The target was a MarR family winged helix-turn-helix transcriptional regulator from Apibacter, possibly a single domain of it: MKNRITIDYILRSTWLSIQKMYNEEAIHFGATMSGAFTLLSIDPKKGTPSSSLGPKMGIAATSLSRTLNDLEQRKLIKRTTSKEDKRSIIISLTHEGLRMRDISKQYVKEFHHTIEKEIPMDKLTIFYDVMDEINRIITKKRMKKNEKTH

The starting design was a 78-residue minibinder: VDFEELYEEAQYAPNPYDQVRAFLRFAARLLRDGDDESRRLARYLLARASIYIRAGGLDSDDGRELRRALRRLRRRLR

A model of the two together, with the target as the first chain:
């Protein structure tokens, strides 16, 4: 099967490379990349509604559920019901979850710092500007579609 | 300017609004220096702030003041 080289393919391919790198390093801390990224996405003080995590992380509900179950079994997170909405599940970090989150955060910061040292700042600035423009185009296309559907 | 110290301030912000605000405050301080390297770093921080506004859900009314500040700072870079 041959893939066409498009912007979405390149973005996905680069992200998969980053994931592979993070997973290889996370093994040294007894973690997986999916687990570490999930911990980073949880608000360390207030926790995060379970329904918000999937969209926030850009992953399917089934993949998130599997990761949350693993994290809970490892005692890195806990599930509680929201006092304001008892149908809503809040994901919170345990003390060990916070520690692992901080390690994961430091590793992500180190990689970003490596990128900033290796790639000229002017090129990185252009990269962020282009990503922002792509997101703006996507938003406009979605809004035009919604406006024309009545 | 100690990039790592200012970067740590943004990294410890408790929410997306405060993170963007920290980047904008850092950029504003850099623009007071006026030298080429400070302006390049400010431009970099503003580019990051702009995309994070969108990713952090700050493209609504909740982020209006941040978006206004971003536009003001970008005008100073022209």
């Amino acid at each position: 099967m041959k893939n066409r080289i498009t912007i979405d393919y390149i973005l996905r391919s680069t992200w998969l490379s980053i994931q592979k790198m993070y997973n290889e390093e996370a093994i040294h801390f007894g973690a997986t990349m999916s687990g570490a990224f999930t911990l980073l996405s949880i608000d360390p003080k207030k926790g995060t509604p379970s329904s918000s995590l999937g969209p926030k992380m850009g992953i399917a509900a089934t993949s998130l559920s599997r990761t949350l179950n693993d994290l809970e079994q490892r005692k890195l997170i806990k599930r509680t019901t929201s006092k304001e909405d008892k149908r809503s599940i809040i994901i919170s970090l345990t003390h060990e979850g916070l520690r692992m989150r901080d390690i994961s955060k430091q590793y992500v910061k180190e990689f970003h710092h490596t990128i900033e040292k290796e790639i000229p700042m002017d090129k990185l600035t252009i990269f962020y500007d282009v990503m922002d423009e792509i997101n703006r185009i996507i938003t406009k296309k979605r809004m035009k579609k919604n406006e024309k559907t009545h | 300017v100690d990039f790592e110290e200012l970067y740590e301030e943004a990294q410890y912000a408790p929410n997306p609004y405060d993170q963007v605000r920290a980047f904008l405050r850092f950029a504003a301080r850099l623009l007071r220096d006026g030298d080429d390297e400070s302006r390049r770093l400010a431009r970099y921080l503003l580019a990051r702030a702009s995309i994070y506004i969108r990713a952090g859900g700050l493209d609504s009314d909740d982020g209006r003041e941040l978006r206004r500040a971003l536009r003001r700072l970008r005008r100073r870079l022209r």

The site lay mainly on the target's helices, from Arg101 to Arg136. Basic residues such as Lys105 and Lys109 led past His112 and Glu116 to a largely nonpolar patch of Met121, Leu124, Tyr128 and Met131, bordered by Asp122, Asp129 and Asp132. The binder met this surface chiefly with helices 1 and 3. Below, residues numbered above 100 are always the target's.

All structures and binding effects here were computed, not measured in a laboratory.

## Round 1: Y44I

Put simply, Y44I was predicted to make the binder stick far less tightly. The binder's Tyr44, in helix 3, had hydrogen-bonded to the target's His112 and Glu116 and rested against Met121, Leu124 and Tyr128. With isoleucine, no reliable binding arrangement emerged, suggesting that a short, branched hydrocarbon could not replace the ring.

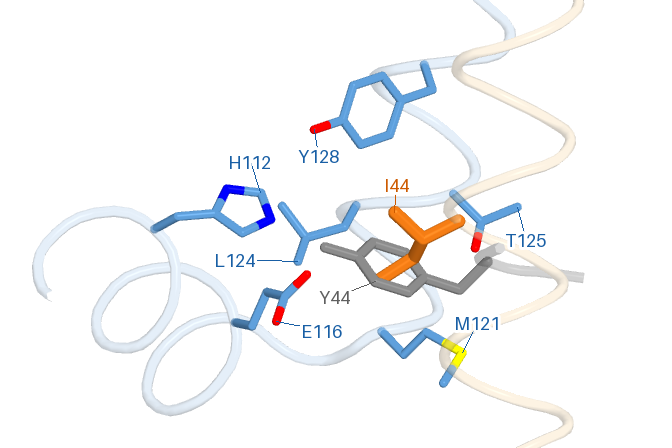
Y44I near target His112, Glu116, Met121, Leu124 and Tyr128, with the old side chain gray, the new one orange and target residues blue. Throughout, dashed lines are the polar contacts of just the one model drawn; some don't hold up in repeat predictions, and the text doesn't count them.

## Round 2: Y44M

The Y44M variant showed much poorer predicted binding. Methionine is longer and more flexible than isoleucine, yet it too left the binder's placement uncertain. Nonpolar character alone was apparently insufficient at this position.

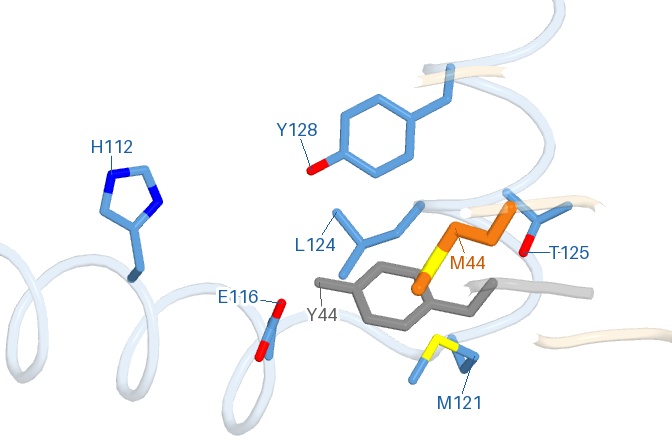
Y44M beside target His112, Glu116, Met121, Leu124 and Tyr128.

## Round 3: A55L

Per the model, A55L probably boosted affinity. The binder's Ala55, in helix 3, had made no consistent contact, whereas leucine just reached the target's Asn135. Elsewhere, binder Arg48 stopped packing against His112. These small changes did not clearly explain the gain. The variant became the working design.

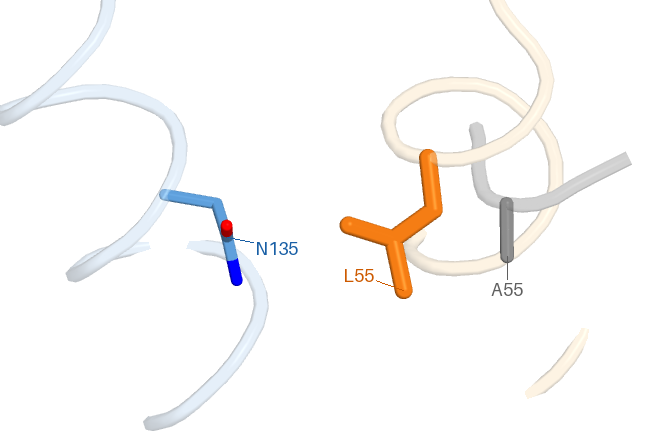
A55L beside target Asn135.

## Round 4: A47Q

A47Q: a far worse binder, by prediction. In helix 3, Ala47 had only grazed the target's Thr125, Tyr128 and Asp129. Glutamine pressed against Thr125 and Asp129, binder Arg43 settled against Thr125, and binder Glu8 paired with Lys105, but the salt bridge from binder Arg74 to Asp129 disappeared. Despite the added contacts, a larger polar side chain may have crowded a spot where the helices needed to lie close.

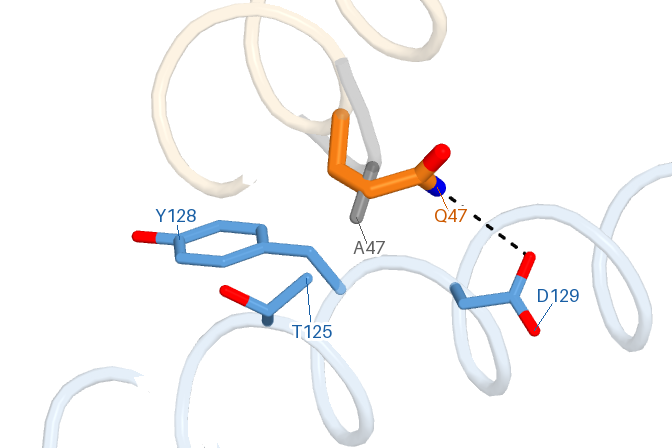
A47Q among target Thr125, Tyr128 and Asp129.

## Round 5: E8D, L41W and R48K

With E8D, L41W and R48K, the modelled association was about as strong as in the working design. In helix 1, Asp8 formed a salt bridge to the target's Lys109 that Glu8 had not been holding, while binder Glu4 lost its own and Tyr12 moved against that lysine. In helix 3, Trp41 lay against Met121 as leucine had. Lys48 stayed on Tyr128 but lacked arginine's links to His112 and Glu116. Gains and losses may have cancelled, and the swaps were dropped.

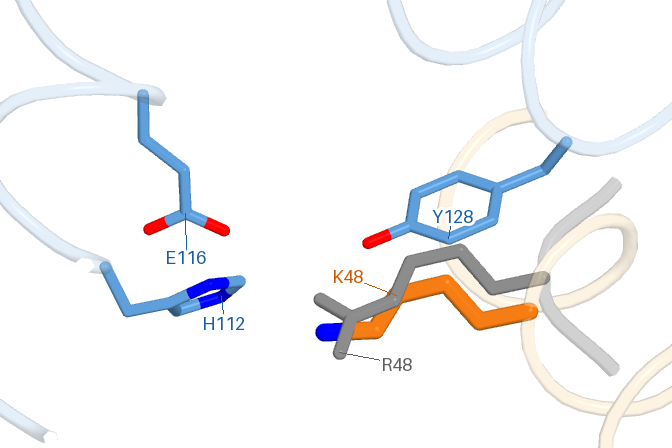
R48K near target His112, Glu116 and Tyr128.

## Round 6: R43E

In short, R43E left the binder's predicted grip essentially as before. Arginine and glutamate at this helix 3 position both merely brushed the target's Thr125, which probably explained why reversing the charge mattered so little.

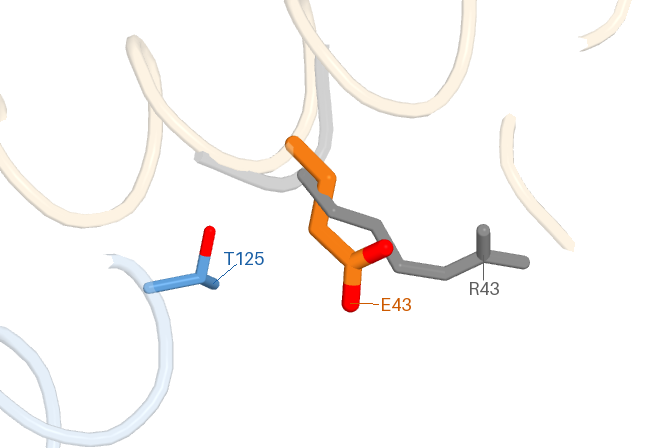
R43E beside target Thr125.

## Round 7: P14D, Y44H and I51V

The variant carrying P14D, Y44H and I51V showed roughly unchanged computed binding. In a binder loop, Asp14 touched the target's Pro44, where the original proline had no lasting partner. Binder His44 kept tyrosine's packing with Met121, Leu124 and Tyr128, but hydrogen-bonded to Thr125 instead of Glu116. In helix 3, Val51 retained Asp132 and exchanged isoleucine's contact with Met131 for Tyr128. Binder Tyr12 also engaged Lys105 and Lys109, while Glu4 let go of Lys109. None of these swaps was kept.

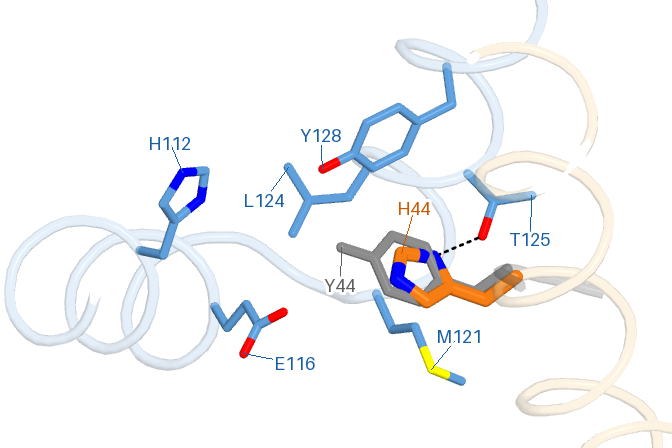
Y44H among target Glu116, Met121, Leu124, Thr125 and Tyr128.

## Round 8: R48K

According to the model, R48K alone probably did not alter affinity. Lysine preserved the salt bridge to the target's Glu116 and the packing on Tyr128. The hydrogen bond to His112 vanished, as did binder Glu4's pairing with Lys109, so both seemed dispensable. Arginine stayed in the working design.

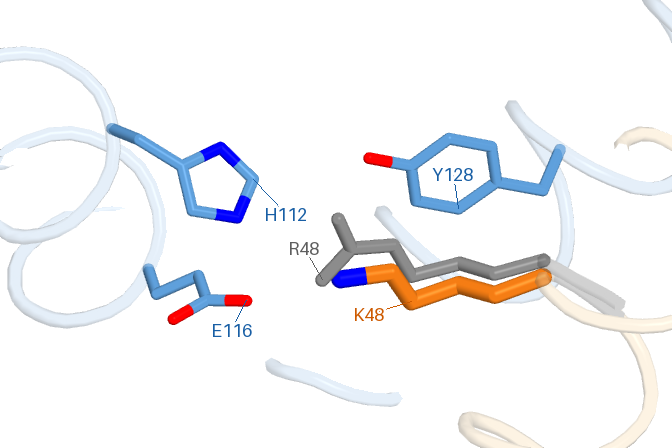
R48K alongside target His112, Glu116 and Tyr128.

## Round 9: L41R

L41R: no appreciable change in predicted binding. Arginine leaned on the target's Met121 as leucine had, plausibly through its hydrocarbon stem, and binder Glu4 again lost Lys109. Position 41 appeared to accept quite different side chains.

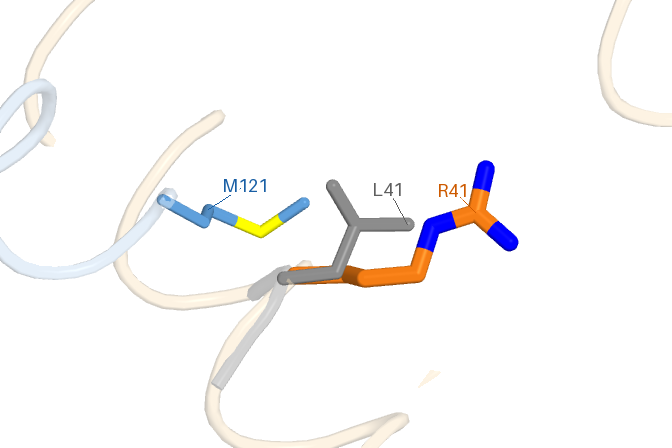
L41R beside target Met121.

## Round 10: Y44T

In the Y44T variant, the computed attachment was far weaker than in the working design. Tyrosine had bonded to the target's Glu116 and covered Met121, Leu124 and Tyr128, but threonine yielded no dependable complex. It offered a hydroxyl, presumably without the reach or flat surface needed here.

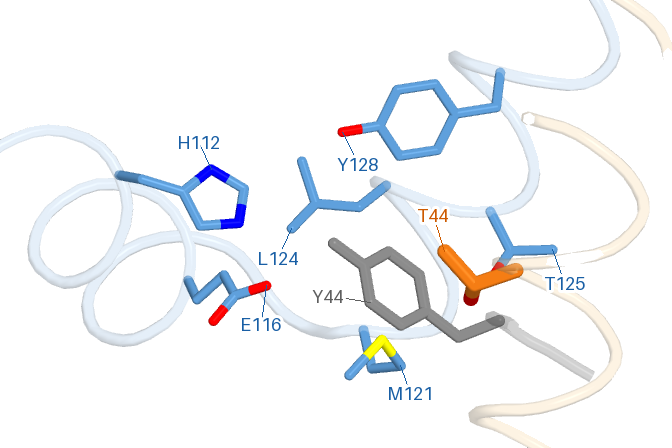
Y44T near target Glu116, Met121, Leu124 and Tyr128.

## Round 11: R40I, A47D and R48Y

Together, R40I, A47D and R48Y were predicted to make the binder hold far less tightly, and its position on the target became unclear. All lay in helix 3. Arg40 had skimmed Met121 and Asp122, Ala47 had sat near Asp129, and Arg48 had paired with Glu116. Removing positive charges and adding a negative one probably suited this acidic surface poorly, though no single swap could be blamed.

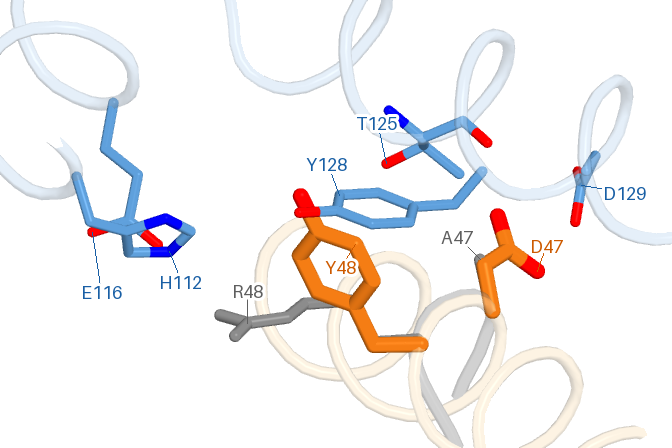
R48Y and A47D laid onto the earlier design's pose, near target His112, Glu116, Thr125, Tyr128 and Asp129.

## Round 12: Y44H

The Y44H variant showed about the same predicted binding. Histidine again packed against the target's Met121, Leu124 and Tyr128, and traded Glu116 for a hydrogen bond to Thr125. Binder Tyr12 gained contact with Lys109, while Glu4 and Arg74 lost their salt bridges. Set against isoleucine, methionine and threonine, this suggested that a flat aromatic ring with a polar group mattered more than the particular hydrogen-bond partner. Tyrosine was retained.

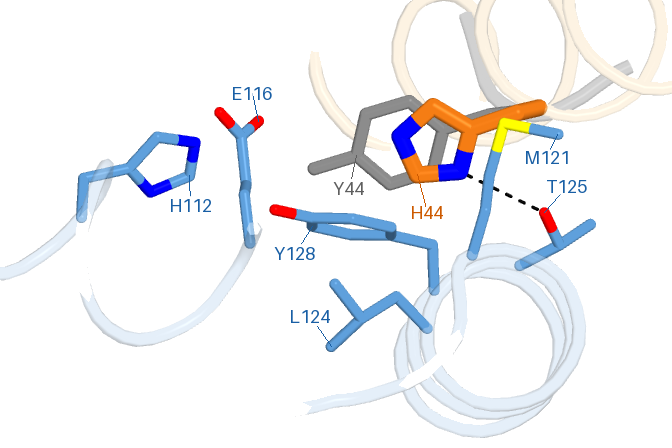
Y44H with target Glu116, Met121, Leu124, Thr125 and Tyr128.

## Round 13: Q11Y

By the model's estimate, Q11Y probably left affinity where it was. In helix 1, Gln11 had rested on the target's Lys105, and tyrosine extended to Lys109 as well. Aromatic rings can lie along lysine side chains, but the extra contact brought no evident benefit.

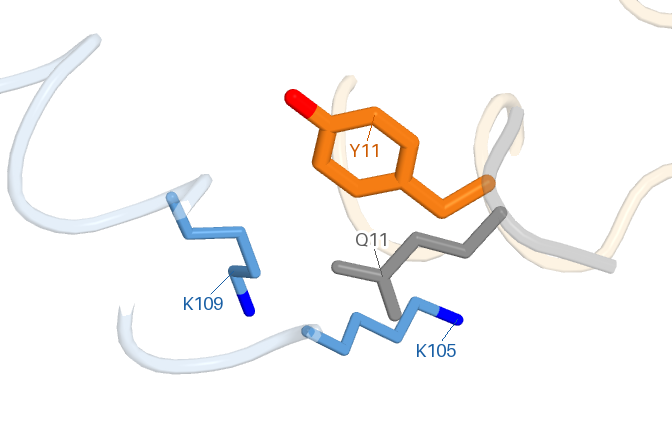
Q11Y beside target Lys105 and Lys109.

## Round 14: E4D, L41V and Y44G

E4D, L41V and Y44G: a much worse binder in the calculations. In helix 1, the shorter Asp4 hardly reached the target's Lys109, glutamate's salt-bridge partner. Val41 still met Met121, but Gly44 kept only faint contact with Thr125 and Tyr128. The binder shifted, bringing Ala47 against Tyr128, while Arg54 lost its hydrogen bond to the Asp132 backbone and Arg74 parted from Asp129. Earlier rounds made the missing ring the likeliest cause, although glycine was not tested alone.

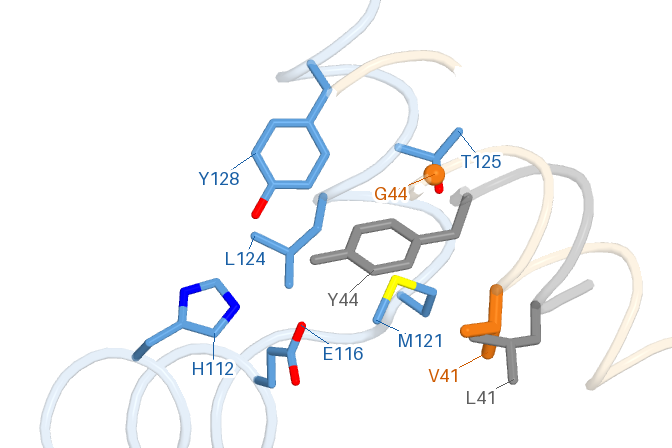
Y44G and L41V near target Glu116, Met121, Leu124, Thr125 and Tyr128.

## Round 15: Y12F, P14D and R48K

With Y12F, P14D and R48K, the predicted hold on the target was stronger than in the working design. In helix 1, Tyr12 had only grazed Lys105. Phe12 packed against Lys109, His112 and His113 and made a backbone hydrogen bond to Lys105. In the neighboring loop, Asp14 formed salt bridges to Arg101 and Lys105, while Lys48 kept Glu116 and Tyr128 but not His112.

Elsewhere on the binder, Glu8 bonded to His113, Arg40 packed on Met121 and Ile51 reached Tyr128. Glu4 lost Lys109, and Tyr44 no longer packed against Glu116. Since R48K alone had been neutral, the gain plausibly came from positions 12 and 14, though neither was isolated. All three swaps joined Leu55 in the working design.

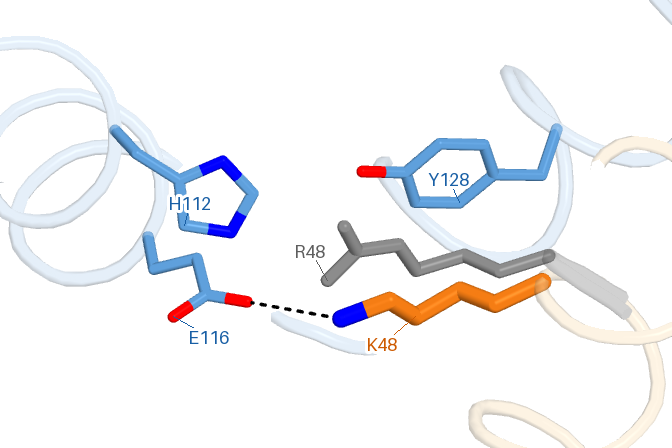
R48K next to target His112, Glu116 and Tyr128.

## Round 16: R54W

Put simply, R54W was expected to make the binder stick less tightly. In helix 3, Arg54 had formed a salt bridge with the target's Asp132, hydrogen-bonded to its backbone and packed against Asn135 and Arg136. Tryptophan kept only Asn135, suggesting that bulk could not replace arginine's charge and hydrogen bonding.

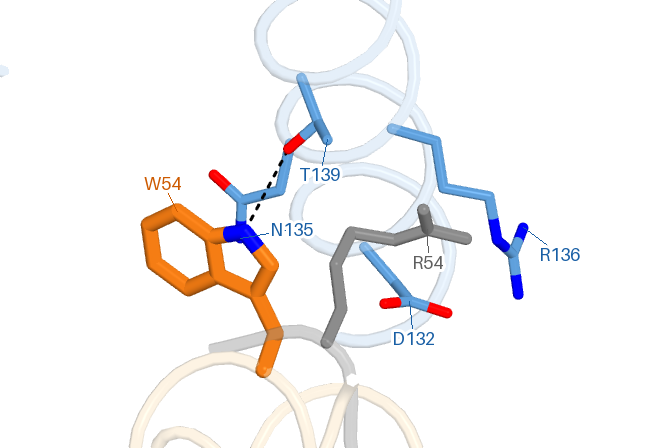
R54W near target Asp132, Asn135, Arg136 and Thr139.

## Round 17: E8S, R43K and L55F

The variant with E8S, R43K and L55F showed poorer modelled binding. Serine gave up Glu8's salt bridge to the target's Lys109 and hydrogen bond to His113. Lys43 brushed Thr125 as arginine had, and Phe55 pressed more fully on Asn135 than leucine. Binder Tyr44 and Ala47 gained packing on Glu116 and Thr125 respectively, while Arg40 left Met121. Losing the glutamate was a plausible cause, but the swaps were not separated.

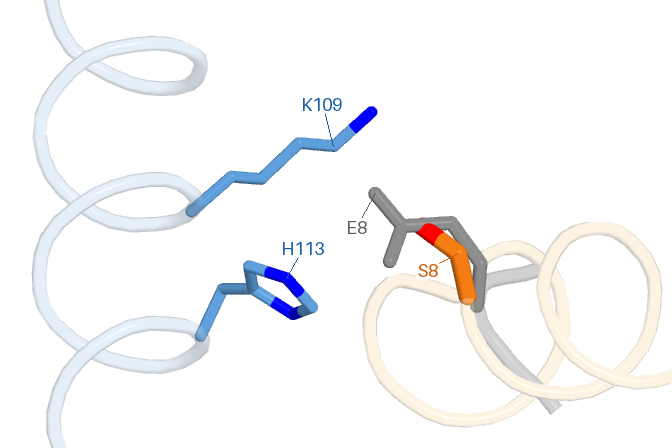
E8S beside target Lys109 and His113.

## The final design

The best design came from round 15 and carried Y12F, P14D, R48K and A55L. It was predicted to bind far better than the start, with a confidently modelled interface.

Its sequence was: VDFEELYEEAQFADNPYDQVRAFLRFAARLLRDGDDESRRLARYLLAKASIYIRLGGLDSDDGRELRRALRRLRRRLR

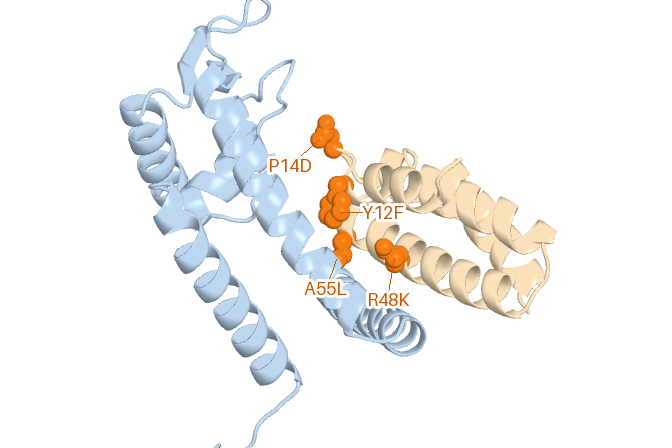
The final complex, with the target pale blue, the binder pale orange and side chains that differ from the start as orange spheres.

The predictions favored a binder anchored by a polar aromatic ring at position 44, tyrosine or histidine, against the target's Met121, Leu124 and Tyr128. Around it in helix 3, they favored a small alanine at 47, arginine or lysine at 48 facing Glu116, nonpolar packing at 51, arginine at 54 facing Asp132, and leucine at 55. Along the target's basic stretch, the preferred combination was Glu8, Phe12 and Asp14, with the acids meeting Arg101, Lys105 and Lys109 and the ring lying against His112 and His113. Binder positions 11, 41 and 43 appeared permissive. The changes to avoid were removing the ring at 44, enlarging 47, and stripping away charges that complemented the target.